User: The target is a beta-microseminoprotein-like protein from Teleostei.

Target sequence: MQKYLTPALLLCALLSLSDAFCTAKVPTIGMTHCQDDVDKTWHAVGSSWRNSACMDCTCDGCCSAYGIPRGIPDDCVSVFDWKACDYIVHKKDDPTVLCTNYARVGK

Starting nanobody, numbered sequentially: QWQLVESGGGLVQAGGSLRLSCTASGFMGPLNLIGWYRQTAGNEREWVAFIYISGSANYADSVKGRFTISRDNAKNTVYLQMNSLKPEDTAVYYCAAVVNRNSPRSWGQGTPVTVSS

Modelled complex:
């Protein structure tokens, strides 16, 4: 019986956590709002928002909204779109065909 | 279910202009990547222009300087302004769009453009 399939699932979870670009904040005890460190905007405790560095934040910390493409084929191009907060990877000679034969690190 | 709807095609003399539109009817939210293709009888569709959600645009060499792609995200509409048209630009023009990284490309029905000499 395969208790050892569990180590593979744990490894996948650890890789996901280690690949996230996250920061943590010390909890703000007694406060109703916290400030985003990048944009200096104020947010209610318990809310979530996305800042101009493409980080998804709560008052407990921020994580990147995007994954990073790796191993992109030579016939594809990767472009980061700041409004989408994500990489778009598409064929060079047929731009509305997305490429799928590469890896993403993170989200 | 949503669909892409092209309009603005027609007959125009060489040197003239046309403005094509492509609207995502029934879709809520912006399209990540949208582009224009064209096809002549007996040939494969060829890419003409595309535009990212940010508004950054790229063009095929054959249309650079003559065609301009733009988008209005509030209307979910993309425009292709075609200037200095040549008989070689005669084709059925299609828009194609990708909603997100995990969705297949969607096509419009096409709008014919004829450029007479």
């Amino acid at each position: 019986m395969q208790k050892y399939l569990t180590p593979a699932l744990l490894l996948c979870a650890l890789l996901s956590l280690s690949d996230a670009f996250c920061t943590a904040k010390v909890p703000t005890i007694g406060m109703t709002h916290c400030q985003d460190d990048v944009d200096k905007t104020w947010h209610a405790v318990g809310s979530s928002w996305r800042n101009s560095a493409c980080m998804d934040c709560t008052c407990d910390g921020c994580c990147s909204a995007y994954g990073i493409p790796r191993g992109i084929p030579d016939d594809c191009v990767s472009v980061f779109d700041w409004k989408a907060c994500d990489y778009i990877v598409h064929k060079k000679d047929d731009p509305t065909v997305l490429c799928t034969n590469y890896a993403r690190v993170g989200k | 279910q949503w669909q892409l709807v092209e309009s603005g095609g027609g007959l125009v003399q060489a040197g003239g202009s046309l403005r094509l539109s492509c609207t995502a009817s029934g879709f809520m939210g912006p399209l990540n990547l949208i582009g224009w293709y064209r096809q002549t009888a007996g040939n494969e569709r060829e890419w003409v222009a595309f535009i990212y959600i940010s508004g950054s645009a790229n063009y095929a060499d054959s249309v650079k300087g003559r065609f301009t792609i733009s988008r209005d995200n509030a209307k979910n509409t993309v425009y292709l302004q075609m200037n200095s048209l040549k008989p070689e630009d005669t084709a059925v023009y299609y828009c194609a769009a990708v909603v997100n990284r995990n969705s297949p490309r969607s096509w419009g029905q096409g709008t014919p453009v004829t450029v007479s000499s």

Advisor: All structures and effects on binding here are predictions, and they may be mistaken.

User: What does A96L do in the binder's CDR3?

Advisor: It is predicted to be severely damaging. A96 rests against target T96, and with leucine there the binder has no reliable placement. The space probably suits only a small side chain.

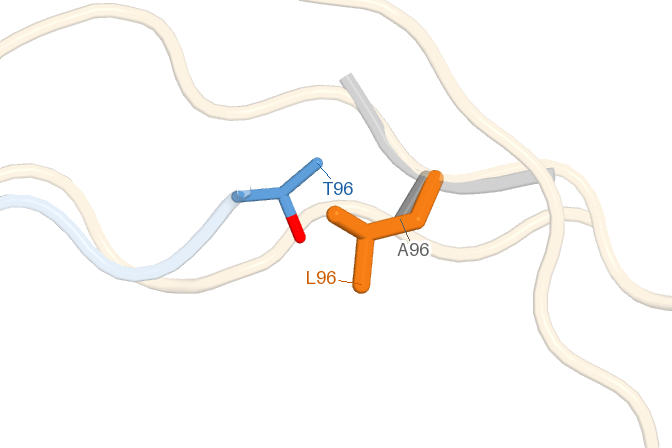
A96L overlaid on the earlier pose near target T96, with the old side chain gray, the new one orange and the target blue. Here and below, any dashes link polar atoms that lie close in one sampled model; the text follows the consensus of the predictions, so the two can differ.

User: What about R101D, in the same loop?

Advisor: This is also predicted to be very damaging. R101 forms a salt bridge with target D86 and lies against target R104, despite their like charges. The variant's pose is uncertain, but aspartate would replace attraction to D86 with repulsion.

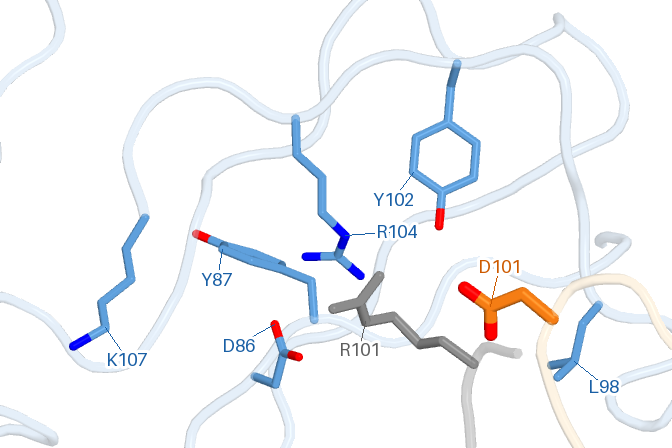
R101D with target D86, R104 and their neighbours.

User: And G35L in CDR1?

Advisor: The prediction is that it is damaging. G35 only grazes target T96, and no clear binding arrangement emerges with leucine. A bulky side chain may crowd a spot that previously held none.

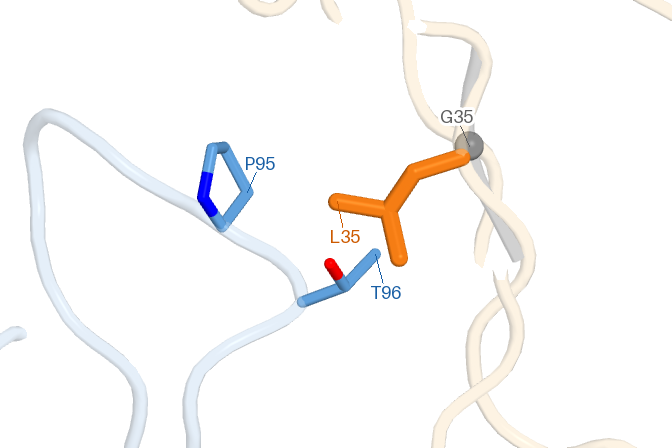
G35L overlaid on the earlier pose beside target P95 and T96.

User: How does R101Q fare?

Advisor: It is predicted to be damaging, though less so than R101D. Its contacts are uncertain, but the order makes chemical sense: neutral glutamine gives up the salt bridge to target D86 without adding a repelling charge.

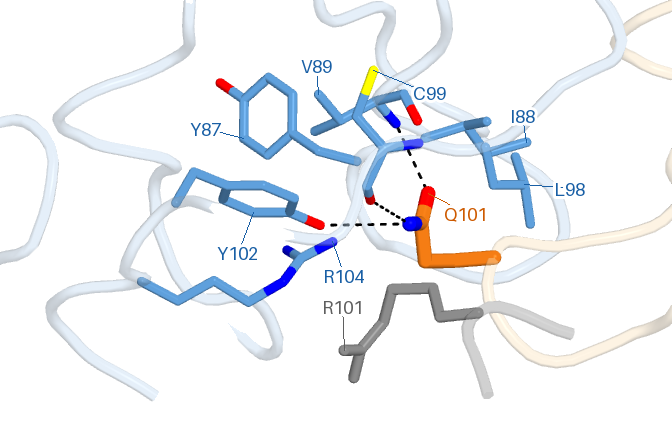
R101Q with target Y87, L98 and R104 among the surrounding residues.

User: What happens with I34A in CDR1?

Advisor: I34A is predicted to be advantageous, and the variant becomes the best design so far. Both isoleucine and alanine make only marginal contact with target T96, and binder V98 stops packing against that threonine. These contacts do not explain the gain.

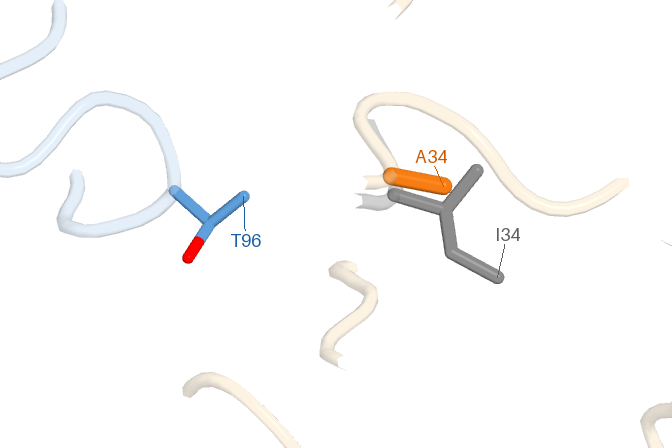
I34A near target T96.

User: With A34 carried forward, what about L33F, F50Q and R101Y together?

Advisor: The combination is predicted to be highly damaging. Binder L33 sits against target H90 and T96, binder F50 against target H90 and P95, and R101 pairs with target D86. The variant has no dependable pose. Altered packing and a lost charge could both matter, but no single substitution can be blamed.

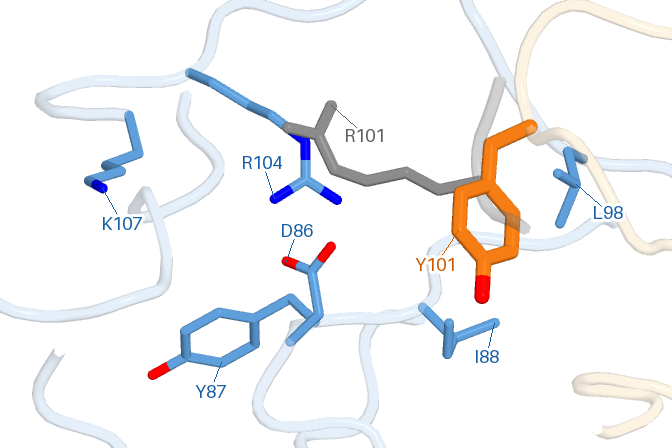
R101Y overlaid on the earlier pose near target D86, I88 and R104.

User: What does F50E do alone, in CDR2?

Advisor: It is predicted to be strongly damaging. The phenylalanine covers the rings of target H90 and P95. Glutamate cannot be placed with confidence, but it would presumably lose that packing and bring a charge that is costly to bury.

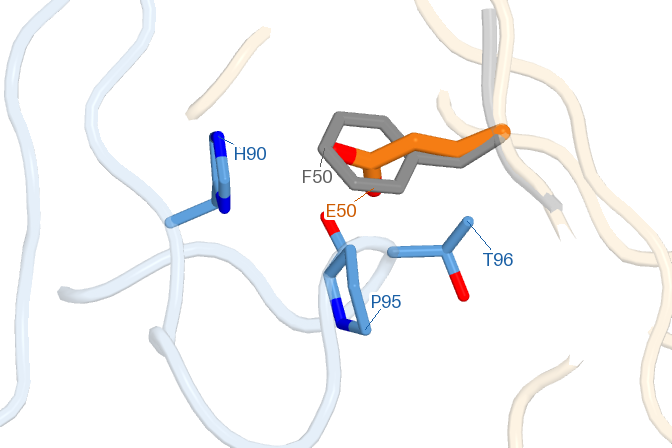
F50E overlaid on the earlier pose with target H90, P95 and T96.

User: And R105N in CDR3?

Advisor: A severely damaging effect is predicted. R105 makes a salt bridge with target D94, and both hydrogen bonds to and packs against target T96. The new contacts are unclear, but asparagine is uncharged and probably too short to do both jobs.

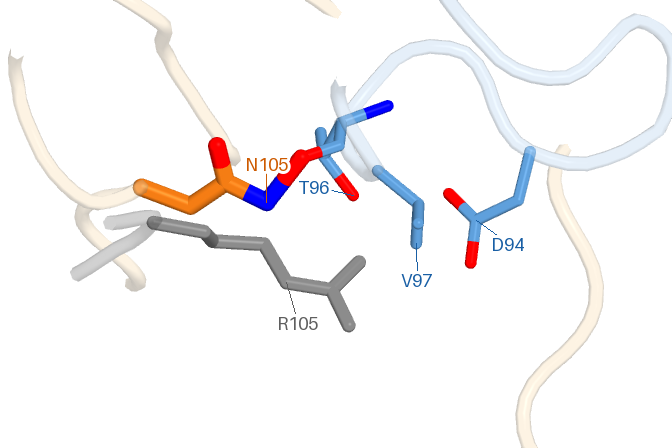
R105N with target D94, T96 and V97.

User: How about Y52R, A96P and S103M?

Advisor: Together they are predicted to be very damaging. Y52 lies against target V79 and H90 and hydrogen bonds to the histidine, A96 meets target T96, and S103 just brushes target L98. The complex is no longer reliably modelled. Losing the aromatic ring or straining the backbone with proline might be responsible, but the effects cannot be separated.

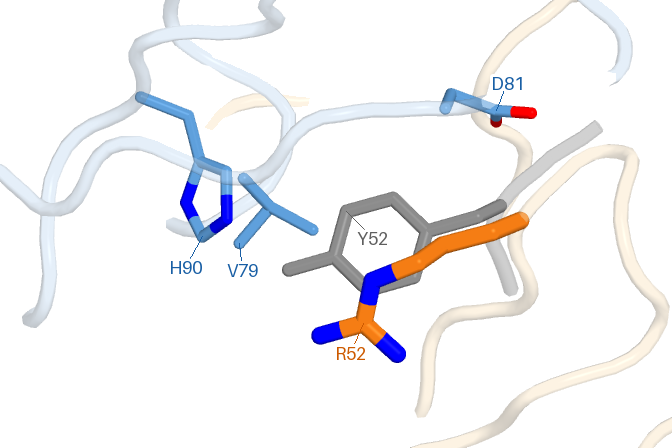
Y52R overlaid on the earlier pose with target V79, D81 and H90.

User: What comes of N32F, L33Y and R101H?

Advisor: This set is predicted to be highly damaging too. N32 only skims target A84 and I88, whereas L33 packs against target H90 and T96 and R101 pairs with target D86. With no trustworthy pose, crowding in CDR1 and loss of the salt bridge remain only possible causes.

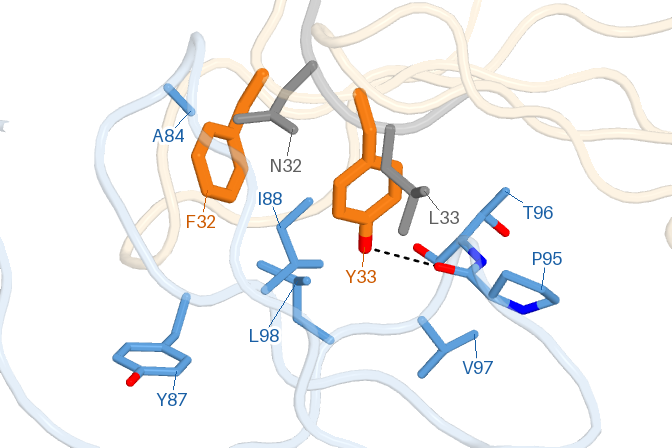
L33Y and N32F near target A84, I88 and T96.

User: What does A96L do now that A34 is present?

Advisor: It is again predicted to be severely damaging. The alanine's contact with target T96 gives way to an uncertain pose, suggesting that trimming binder position 34 makes no room for leucine here.

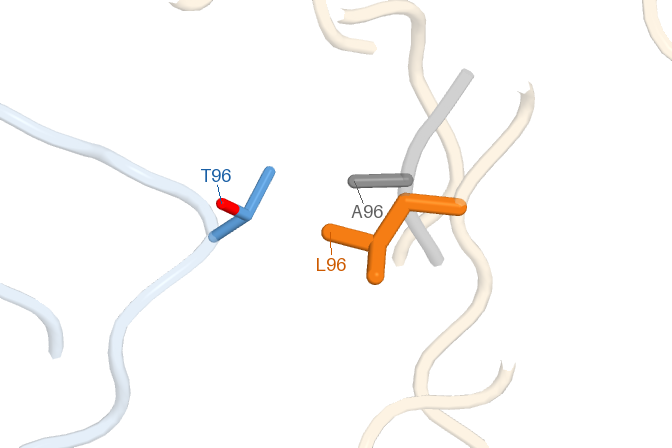
A96L beside target T96.

User: And L33W alone?

Advisor: Tryptophan is predicted to be strongly damaging here. Leucine fits against target H90 and T96, while the variant has no settled placement. The double ring is probably too large, which would also fit the poor results of the combinations containing L33F and L33Y.

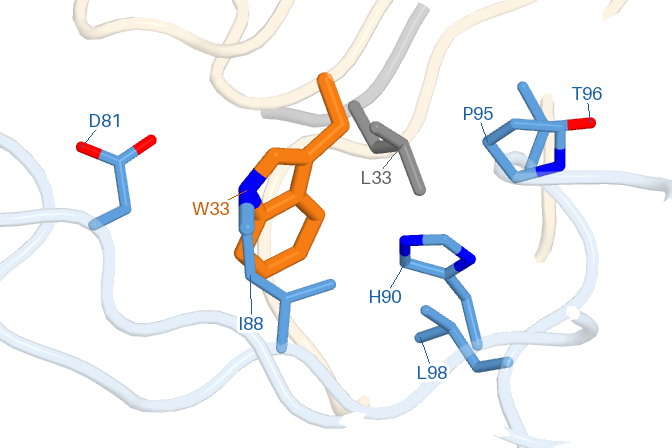
L33W among target I88, H90, P95 and T96.

User: What about S54Y in CDR2?

Advisor: It is predicted to be damaging. The backbone of S54 hydrogen bonds to target D81. Tyrosine instead packs against target W82 and K83 and hydrogen bonds to their backbone, while binder I53 loses both its backbone bond and its packing with D81.

Elsewhere, binder N32 gains a hydrogen bond to target D81, and binder V98 and R101 gain packing with target T96 and D86, respectively. The new contacts apparently do not make up for the CDR2 backbone's hold on D81.

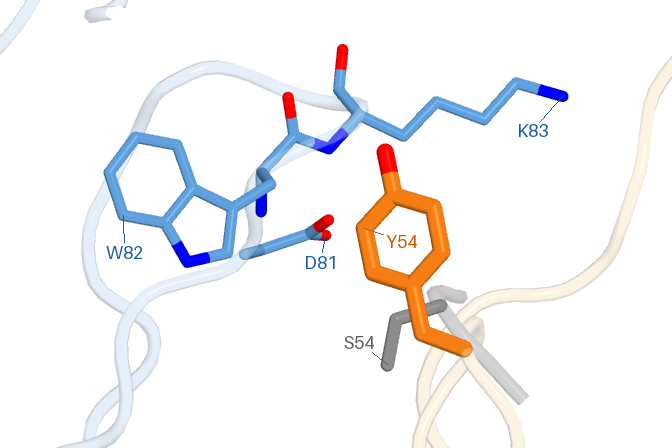
S54Y with target D81, W82 and K83.

User: How do N32Y, I53Y and R101W fare together?

Advisor: They are predicted to be advantageous, making this the best design so far. Where N32 hardly reached the target, Y32 hydrogen bonds to target D86 and the backbone of target Y87, and packs against target D86 and I88. Y53 keeps the backbone bond to target D81, while its packing shifts from target D81 and A84 to K83 and A84. W101 still lies against target R104 but has no salt bridge.

Binder S54 also gains contact with target K83, and binder A96 loses its packing with target T96. The tyrosines plausibly outweigh the losses, though this variant alone cannot assign credit.

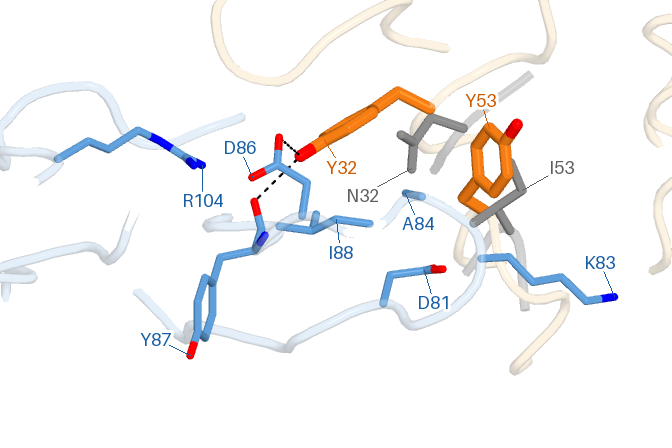
I53Y and N32Y with target D81, K83, A84, D86, Y87 and I88.

User: Building on that, what about Y32F, W101M and R105L?

Advisor: The trio is predicted to be very damaging. Phenylalanine lacks the hydroxyl that Y32 can offer target D86 and Y87, methionine replaces the ring lying against target R104, and leucine cannot reproduce R105's polar bonds to target D94 and T96. The resulting pose is unreliable, and any of these losses could contribute.

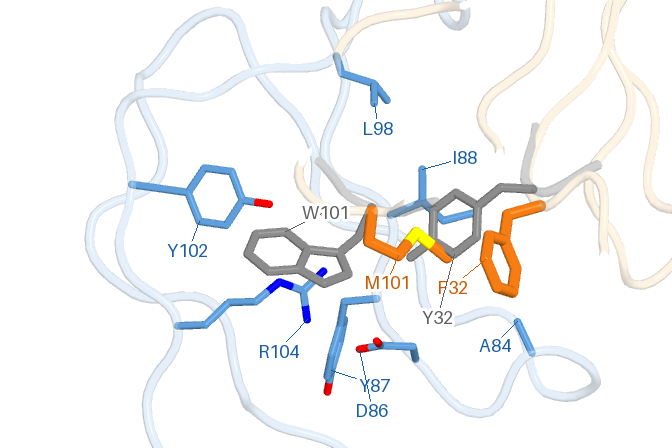
Y32F and W101M near target D86, Y87, I88 and R104.

User: What does Y52R do by itself?

Advisor: On its own it is predicted to be highly damaging. In the best design so far, Y52 covers target V79, I88 and H90 and hydrogen bonds to H90. Arginine's contacts are uncertain, but a flexible, charged chain seems a poor match for this largely nonpolar patch.

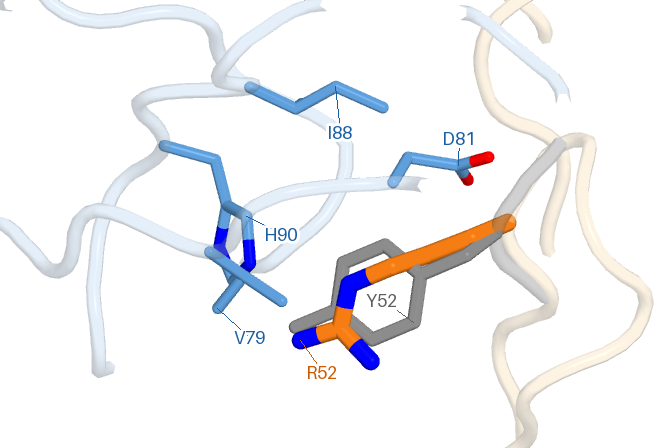
Y52R with target V79, D81, I88 and H90.

User: And W101R?

Advisor: This substitution is predicted to be advantageous and is carried forward. Arginine keeps the packing against target R104 and restores the salt bridge to target D86, which appears to outweigh the nearby like charge. Binder Y32 gains contact with target L98, while binder L33 loses its packing with target H90.

The earlier three-way gain therefore seems to come from N32Y and I53Y, in spite of R101W, although the share of each tyrosine is unknown.

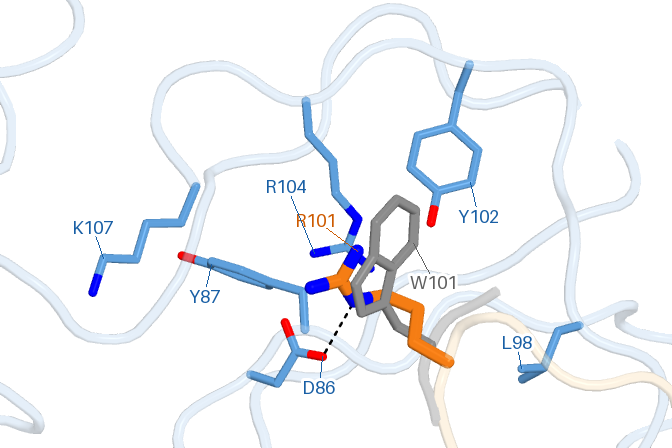
W101R with target D86, L98 and R104 among the neighbouring residues.

User: What happens with Y53N, S54H and R105Y?

Advisor: The predicted effect is severely damaging. Y53 and S54 hold target D81 through hydrogen bonds and lean on target K83, while R105 engages target D94 and T96. The variant cannot be positioned reliably. It may disturb both acidic sites at once, but no substitution is isolated.

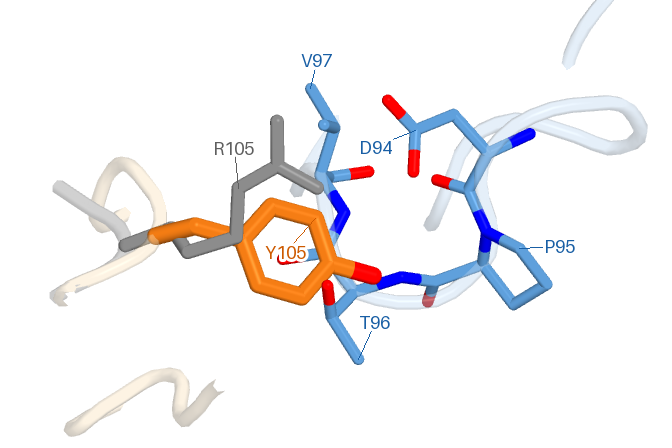
R105Y overlaid on the earlier pose with target D94, P95, T96 and V97.

User: Which design ranks highest overall, and what does this target want from a binder?

Advisor: The best design carries N32Y, I34A and I53Y. It is predicted to be far better than the start, with a confidently modelled interface.

Its sequence: QWQLVESGGGLVQAGGSLRLSCTASGFMGPLYLAGWYRQTAGNEREWVAFIYYSGSANYADSVKGRFTISRDNAKNTVYLQMNSLKPEDTAVYYCAAVVNRNSPRSWGQGTPVTVSS

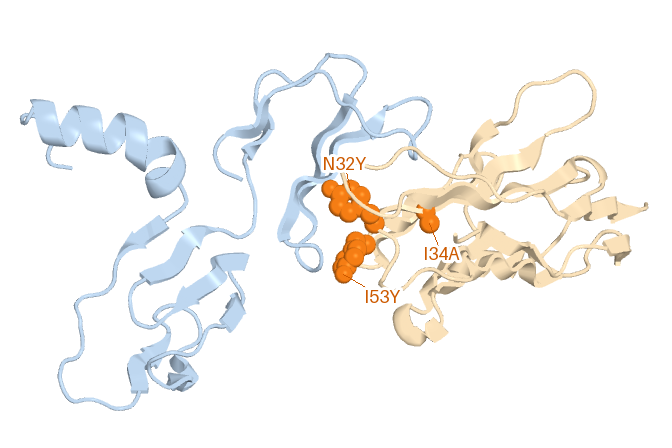
The whole final complex, with the target pale blue, the binder pale orange and the side chains from N32Y, I34A and I53Y as orange spheres.

The predictions favor a partner for each of three target aspartates. D86 takes binder R101 and Y32, D94 takes binder R105 and framework Y37, and D81 takes the backbone of binder Y53 and S54 along with the serine's side chain.

Between these sites, they favor aromatic packing: binder Y52 on target V79, I88 and H90, binder F50 on target H90 and P95, and binder W47 on P95. The roles of Y37 and W47 rest on modelled contacts alone, since neither is varied. Near target T96, modest size is preferred, with leucine at binder position 33, alanine at 34 and 96, and glycine at 35.

The predictions argue against adding bulk around target T96, putting charge at binder positions 50 or 52, giving up R101 or R105, or trading the backbone bonds to target D81 for a larger side chain at binder position 54.